Biochemist: The target is Ribonuclease P protein component 4 from Nanoarchaeota, possibly just one domain of it. RNase P is the enzyme that trims the leader from precursor tRNAs.

Target sequence: MKQKKSKYIYDNIAIDRIRYLYKLSIENIDNIDLSRRYIFILWKIKNKARIRLPDDIRNKFCKRCYTPWIIGKTLRIRIRKGRIIYSCLYCGKVKRFIIRKNLKNI

Starting binder, a 91-residue minibinder: QEEEIFRELQEVLNAQANYLTKGEGEDADDEDEEVNEEEYYKSMKEIFIFQFNSLDILEEQFKGDKKALKKLKKHRKSLKKLKKLFKKLHQ

The predicted pose of the binder on its target:
């Protein structure tokens, strides 16, 4: 019986490697350069495989400098005057979103 | 270090809770921009995601520190209550 490699099998292997690399990144958070290298590698795997990161991993790191996000260590979030302000404490990237209304007040 | 982390977690929780119950307040001076409810909803969900992800990481990082884990567990409980309120407000 012939064995064929399929997109499904390839994507699952890539996702498993991505999850493992994320775990290694967190385990090495006190060596931030090594931690960031693991995130960069998983980002490369995601792009080469042309897959979307699992939703839980997609929002766990800075896409500019590949630093894992931990509130109070590497990430600051402020909500002020209808704005959300995210600050990466490693690279200094600031991202703002405008959020105008709470639906409850309508 | 540990105090800073818990202070930042509490700051985000309090700010989000305040915004969900009181709105953005009188300081929202964007003159006529209409609120995009999808972007608002997406942004609020994203803030919850960042908070829960941070708690997951910190619980592993403070493994073996019963005092810190108790604080994280209490904070997660409060965050879960706020997320339930958010879902009620936007269903």
């Amino acid at each position: 019986m012939k064995q064929k490699k399929s997109k499904y099998i390839y994507d699952n292997i890539a996702i498993d490697r991505i999850r493992y690399l994320y775990k290694l990144s967190i385990e090495n958070i006190d060596n931030i350069d090594l931690s960031r290298r693991y995130i960069f590698i998983l980002w490369k795997i995601k792009n080469k495989a042309r897959i979307r990161l699992p939703d839980d991993i997609r929002n766990k790191f800075c896409k500019r400098c590949y630093t894992p996000w931990i509130i109070g260590k590497t990430l600051r979030i402020r909500i002020r005057k209808g704005r959300i302000i995210y600050s990466c404490l490693y690279c200094g990237k600031v991202k703002r979103f405008i959020i105008r209304k709470n639906l409850k007040n309508i | 270090q540990e105090e800073e982390i818990f202070r930042e977690l509490q700051e985000v929780l309090n700010a989000q809770a305040n915004y969900l119950t009181k709105g953005e307040g009188e300081d929202a001076d964007d003159e006529d921009e209409e609120v995009n409810e999808e972007e608002y909803y997406k942004s609020m969900k994203e803030i919850f995601i960042f908070q829960f992800n941070s708690l997951d990481i910190l619980e592993e990082q403070f493994k073996g520190d019963k005092k810190a884990l108790k604080k994280l567990k209490k904070h997660r409980k409060s965050l879960k209550k706020l997320k339930k309120l958010f879902k009620k407000l936007h269903q």

How does that starting design sit?

Structural biologist: It lays two helices and the loop between them on the target. On helix 1, the binder's I5, L9, V12, A15 and Y19 run along the target from G72 and I71 to I79 and I99, while E8 forms a salt bridge with R78. In the loop, D30 and E33 pair with the target's R100. On helix 2, F50 sits among N59, W69, L75, I77 and Y86, and S54, I57 and L58 cover I70. Helix 3 hardly takes part. The structures and binding effects we discuss are plausible, but all are computed and none is measured.

Biochemist: Is binding impaired by E11D, E33P, S43I and H90N together?

Structural biologist: No, it's predicted to be preserved, so the baseline stays as it was. D11 loses E11's packing on R78, and N90, on helix 3, loses H90's contact with L103. In the loop, P33 gives up the salt bridge with R100 but gains a backbone-to-backbone H-bond with I98. On helix 2, S43 only grazes its neighbours, whereas I43 packs on the target's I84 and F97. Gains and losses may offset each other, but the group can't be split.

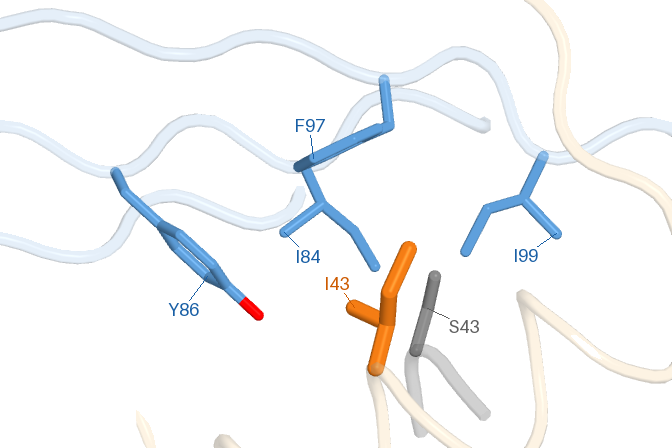
Close-up of S43I, with the old side chain gray, the new one orange, and the target's I84, Y86, F97 and I99 blue. Only one of the repeated predictions is pictured each time, with dashes for its possible hydrogen bonds; the text follows the consensus of the predictions, so the two can differ.

Biochemist: Could you be kind and say whether after E33W the binder attaches to the target better than before?

Structural biologist: No, about as before, by prediction, and the baseline keeps E33. This loop residue trades its salt bridge with R100 for packing of W33 on G82 and R100. The pose shifts: E34 and N36 gain backbone-to-backbone H-bonds with K101 and I99, while V12 loses I77 and Y19 loses I99. My inference is that the large aromatic ring makes up for the lost charge pairing.

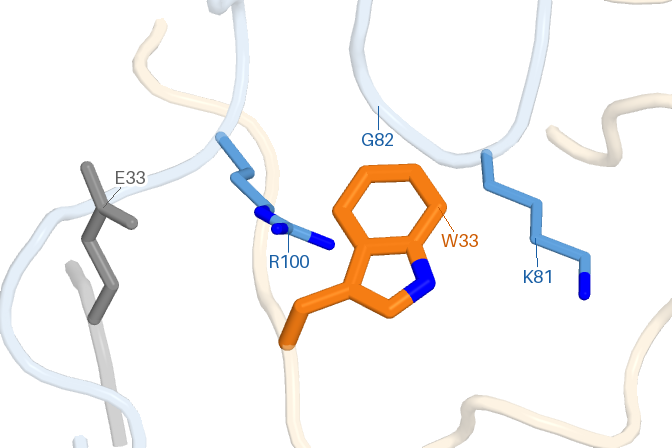
Close-up of E33W, the old binder laid onto the new pose, with the target's K81, G82 and R100.

Biochemist: Is the V12M, E46L variant worth pursuing for binding?

Structural biologist: No, it's predicted to bind far worse, and the baseline is unchanged. V12, on helix 1, packs on the target's I77. E46, on helix 2, lies lightly against N59, Y86 and F97. The variant can't be placed on the target with confidence, so there are no new contacts to read. M12 is longer than valine and may fit poorly against I77, but the two mutations aren't separated.

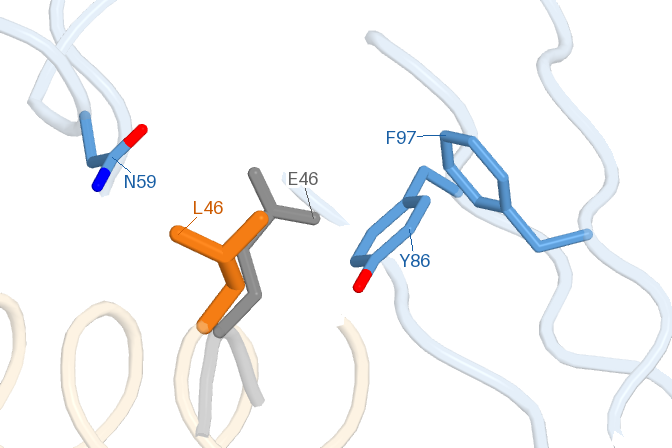
Close-up of E46L, the variant laid onto the earlier design's pose, with the target's N59, Y86 and F97.

Biochemist: Does S54E give this binder better affinity for the target than the baseline has?

Structural biologist: No, far poorer predicted affinity, so S54 stays. Midway along helix 2, it packs on I70 and I71, and its side chain H-bonds to the backbone of I71. With E54, no reliable pose emerges. Glutamate is larger and charged, which probably suits a spot against two isoleucines badly. This is a single mutation, so the predicted loss is its own.

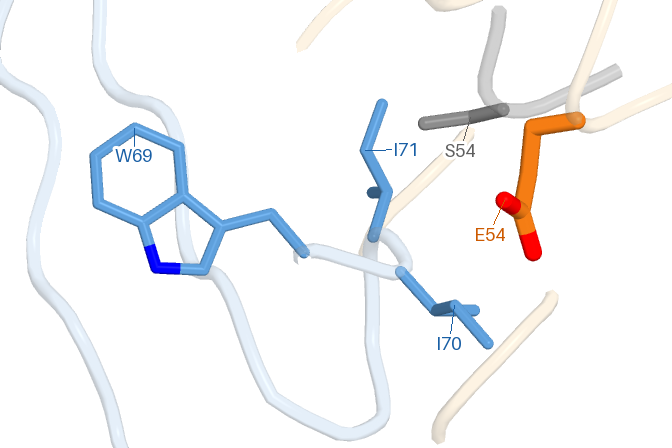
Close-up of S54E, with the target's W69, I70 and I71.

Biochemist: Would you expect Y40F with Q51R to loosen this binder's hold on the target?

Structural biologist: Yes, the prediction is a looser hold, and neither mutation is kept. Both residues are on helix 2. Y40 packs on I99 and L103; in a different pose, F40 packs on G82, R83, I84 and I99. R51 still packs on I71, as Q51 does. Those contacts don't explain the loss. One possibility is that R51 adds positive charge against an already very basic target, but the pair can't be untangled.

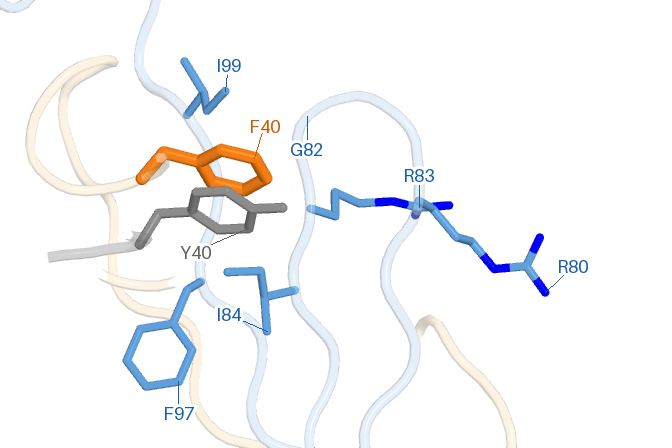
Close-up of Y40F, the old binder laid onto the new pose, with the target's R80, G82, R83, I84, F97 and I99.

Biochemist: I'm curious, and would appreciate your insight, about whether S43D leaves the target bound more firmly than the baseline does.

Structural biologist: No, less firmly, according to the prediction, so S43 stays. On helix 2, S43 lightly touches I84, Y86, F97 and I99; D43 keeps only a faint touch on I84. As the pose shifts, F50 gains K60 and I71, but Y19 loses its packing on I79 and its H-bond to the backbone of K101. A likely reason is that a charged side chain is poorly matched to such greasy neighbours.

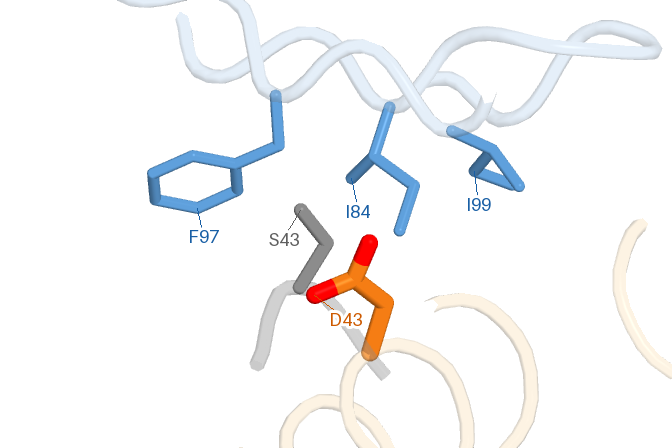
Close-up of S43D, with the target's I84, F97 and I99.

Biochemist: Is binding impaired by L20F, E24D, F50L and S54A?

Structural biologist: Yes, severely, by prediction, and the baseline stands. L20, on helix 1, has no steady contact to lose. E24, in the loop, packs on G82 and R100. F50 fills its greasy site on helix 2, and S54 holds the backbone of I71. The variant has no trustworthy pose. A54 can't make that side-chain H-bond, which may contribute, but nothing here isolates one mutation.

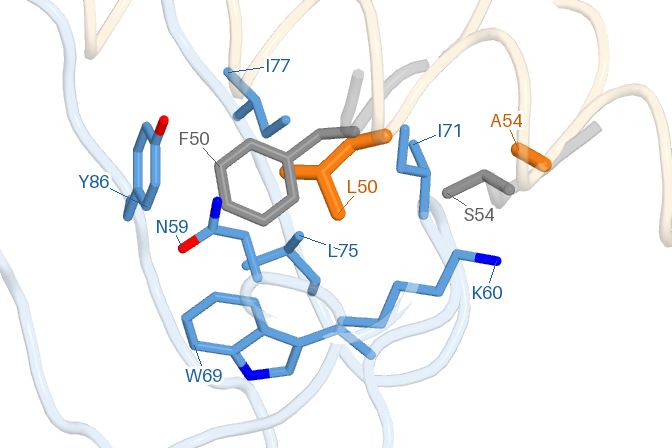
Close-up of F50L and S54A, with the target's N59, K60, W69, I71, L75, I77 and Y86.

Biochemist: Could you tell me whether, with E24P, the binder attaches to the target better than before?

Structural biologist: Yes, it's predicted to attach better, and E24P joins the baseline. In the loop, P24 still packs on R100 but leaves G82. Further along, V35 now packs on I98 and I99. That greasy contact plausibly accounts for the gain, though the contacts don't show how P24 brings it about. The mutation is alone here, so the predicted benefit belongs to it.

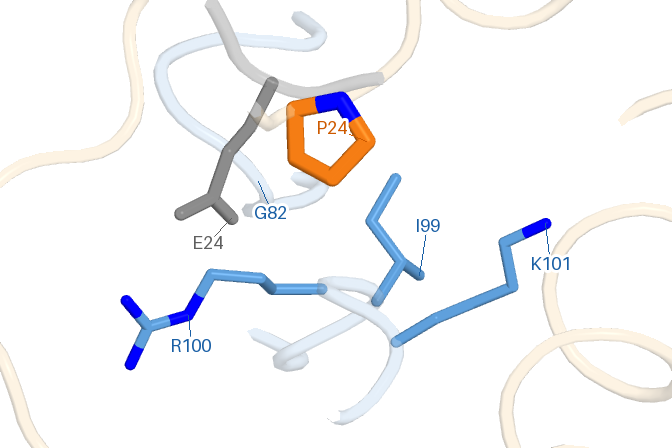
Close-up of E24P, with the target's G82, I99, R100 and K101.

Biochemist: Is the D32V variant worth pursuing for binding?

Structural biologist: No, it's expected to bind worse, so D32 stays. This loop residue lies lightly against R100. V32 packs on K104 instead, and P24 loses its contact with R100. The likely cost is a negative charge removed from a strongly basic stretch of the target.

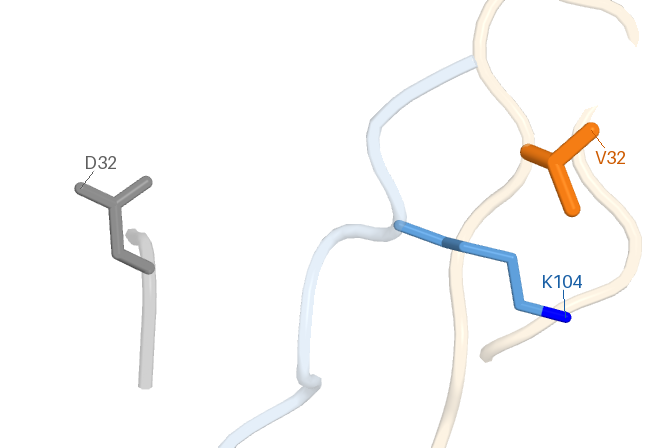
Close-up of D32V, the old binder laid onto the new pose, with the target's K104.

Biochemist: Does I49D with K83F give this binder better affinity for the target than the baseline has?

Structural biologist: Yes, better predicted affinity, and both mutations are carried forward. I49, on helix 2, has no steady contact, while D49 comes lightly against K60. On helix 3, position 83 touches nothing before or after. Elsewhere, M44 gains I99 and F50 gains K60. Opposite charges on D49 and K60 may help, but the pair isn't separated, and F83's part can't be read from the contacts.

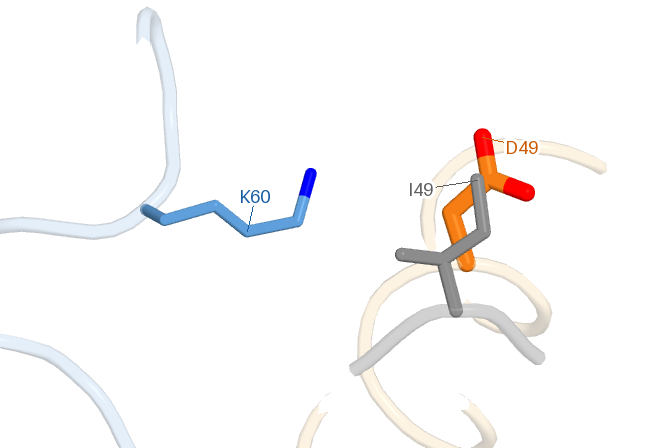
Close-up of I49D, with the target's K60.

Biochemist: Would you expect E11I, P24K, D27G and F50Y to loosen this binder's hold on the target?

Structural biologist: Yes, it's predicted to loosen, and none is kept. I11 still packs on R78. In the loop, K24 loses R100, and G27 loses both D27's packing on K81 and its side-chain H-bond to the K81 backbone. Y50 keeps most of F50's neighbours, swapping K60 for N59 and an H-bond to N59's backbone. On helix 1, V12 loses I77, and Y19 loses I79 and its H-bond to the I99 backbone. K24 may be repelled by R100, though the blame can't be assigned.

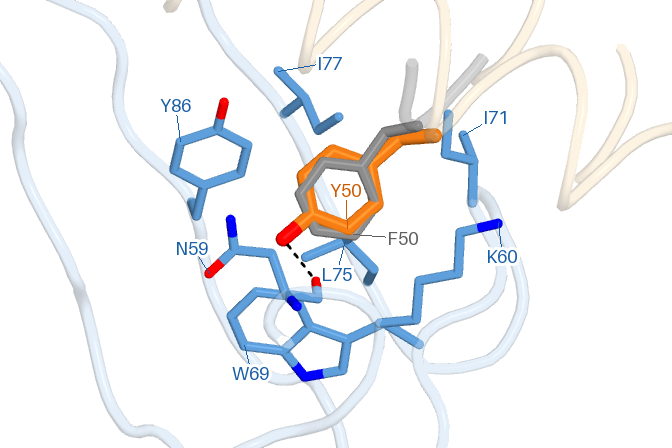
Close-up of F50Y, with the target's N59, K60, W69, I71, L75, I77 and Y86.

Biochemist: I'd also value your view on whether Y19P and N53Y leave the target bound more firmly than the baseline does.

Structural biologist: No, far less firmly, by prediction, so the baseline holds. Y19, near the end of helix 1, packs on I79 and I99 and H-bonds to the backbone of I99; P19 touches nothing. On helix 2, N53 only grazes Y22 and K60, whereas Y53 H-bonds to Y22 and packs on K60. The whole pose differs. Losing Y19's aromatic ring and hydroxyl may well matter, but the two mutations come together.

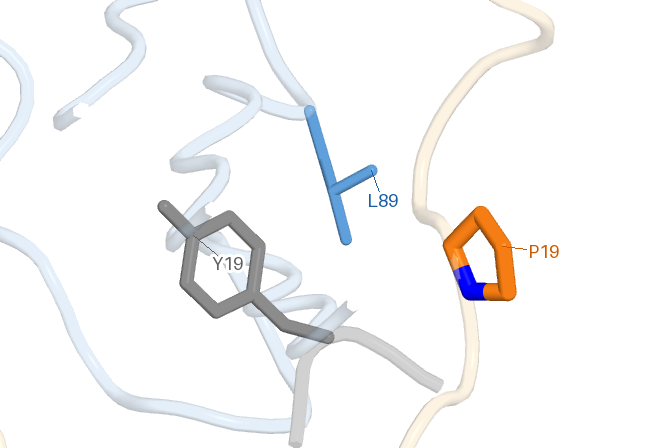
Close-up of Y19P, the old binder laid onto the new pose, with the target's L89.

Biochemist: Is binding impaired by Q16V, D27E, D30K and E34Y?

Structural biologist: No, the prediction is that it's preserved, and the baseline doesn't change. V16, on helix 1, grazes I79 just as Q16 does. In the loop, E27 loses D27's contacts with K81, and position 30 touches nothing either way. Y34 packs on R100, K101 and N102, as E34 does, and E33 gains an H-bond from its backbone to R100. That new bond may offset the loss at K81.

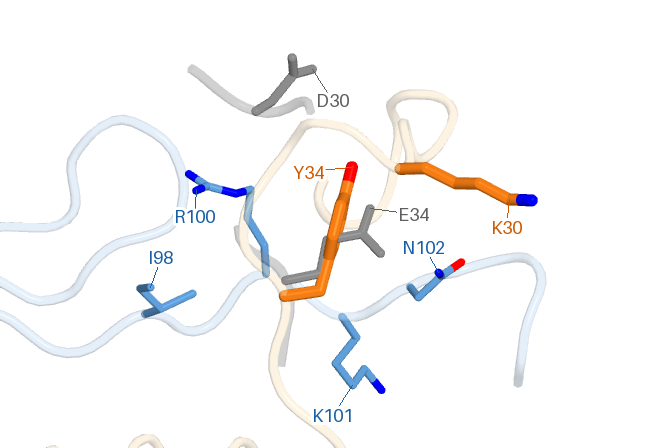
Close-up of E34Y and D30K, with the target's I98, R100, K101 and N102.

Biochemist: And with E33P, N36T, S43A and F50M, does the binder attach to the target better than before?

Structural biologist: Yes, better, by prediction, and all of them enter the baseline. P33 packs on I98, as E33 does by now. T36 loses a light touch on N102, and A43 keeps only light touches on I84 and I99. M50 holds K60, W69 and L75, giving up I77 and Y86 but gaining I71. D32's backbone gains an H-bond to R100, S54 gains I70, and M44 loses I99. Methionine's greasy side chain plausibly suits this site, but no single mutation earns the credit.

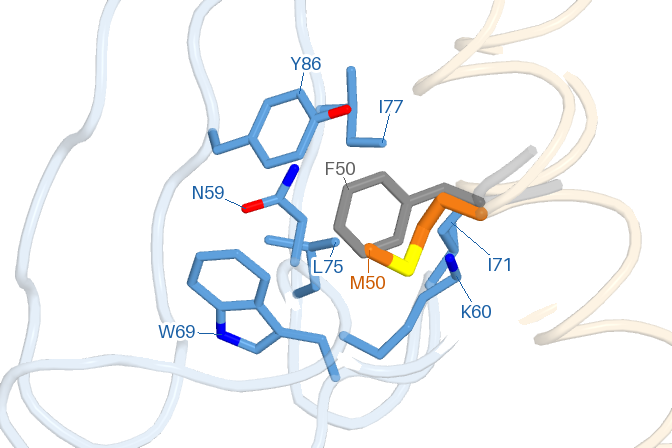
Close-up of F50M, with the target's N59, K60, W69, I71, L75, I77 and Y86.

Biochemist: Is the E11T, Q51Y variant worth pursuing for binding?

Structural biologist: Not for binding; it's predicted to be about unchanged, and the baseline stays. T11 still packs on R78 and Y51 still packs on I71. Nearby on helix 1, E8 gains I71 and a side-chain H-bond to the backbone of I77. Because both mutated positions keep their contacts, little change is unsurprising, though E8's extra contacts bring no visible benefit.

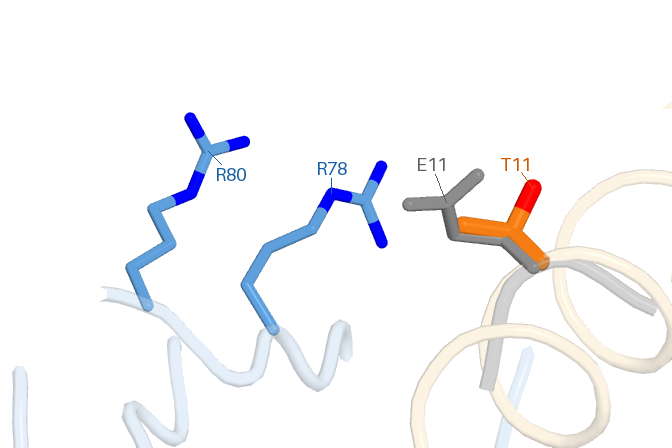
Close-up of E11T, with the target's R78 and R80.

Biochemist: Does the combination E8W, P33Y, E37L and I47Y give better affinity for the target than the baseline has?

Structural biologist: No, far poorer predicted affinity, and none is kept. E8 packs on G72 and forms a salt bridge with R78; P33 packs on I98. On helix 2, E37 pairs with K101, and I47 packs on I79 and I84. The variant has no dependable pose. W8 and L37 both discard negative charges that face basic target residues, a likely part of the problem, but the group can't be divided.

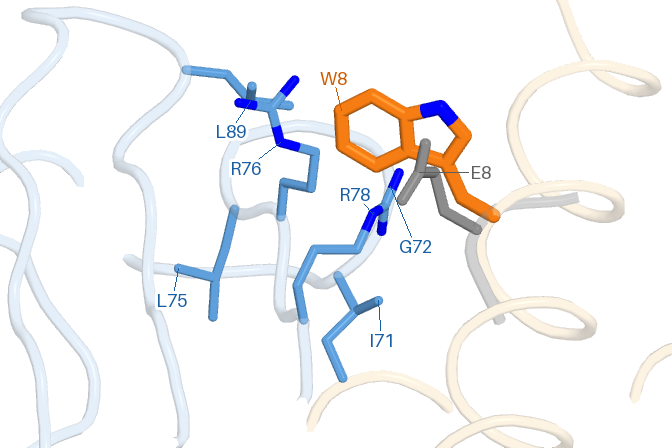
Close-up of E8W, the variant laid onto the earlier design's pose, with the target's I71, G72, L75, R76, R78 and L89.

Biochemist: So which design ends up best?

Structural biologist: The baseline as it now stands, carrying E24P, I49D, K83F, E33P, N36T, S43A and F50M. It's predicted to bind far better than the start, with a confidently modelled interface.

Final sequence: QEEEIFRELQEVLNAQANYLTKGPGEDADDEDPEVTEEEYYKAMKEIFDMQFNSLDILEEQFKGDKKALKKLKKHRKSLKKLFKLFKKLHQ

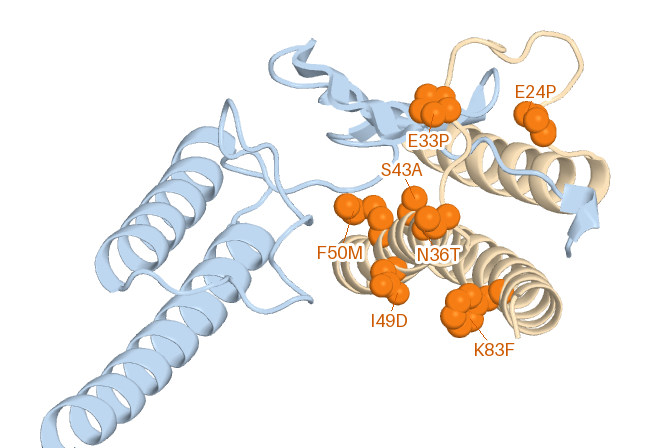
The whole final complex, target pale blue and binder pale orange, with the side chains that differ from the start as orange spheres.

Biochemist: What does this target want from a binder, then?

Structural biologist: The predictions favor greasy side chains along its isoleucine-rich surface, with acids facing its basic residues. On helix 1, that means I5, L9, V12 and A15, plus Y19 for its ring and its H-bond to the I99 backbone. On helix 2, I47, I57 and L58 do similar work, and Y40 packs on I99 and K101.

Position 50 wants a large greasy side chain. Phenylalanine and methionine both serve, while leucine and tyrosine appear only in weaker groups, so they remain unproven rather than excluded. Position 54 wants to stay a serine: glutamate alone is predicted to be very damaging, and alanine is unresolved. Position 43 should avoid aspartate; alanine and isoleucine look acceptable in their groups.

For charge, keep E8 facing R78, E37 facing K101, and D32 near R83 and R100, since D32V alone is predicted to weaken binding. Proline at 24 is favored on its own evidence, and lysine there is doubtful. Positions 11 and 33 look tolerant, though their worst groups leave some doubt. Above all, avoid placing charge against the isoleucines or giving up acids that face lysines and arginines.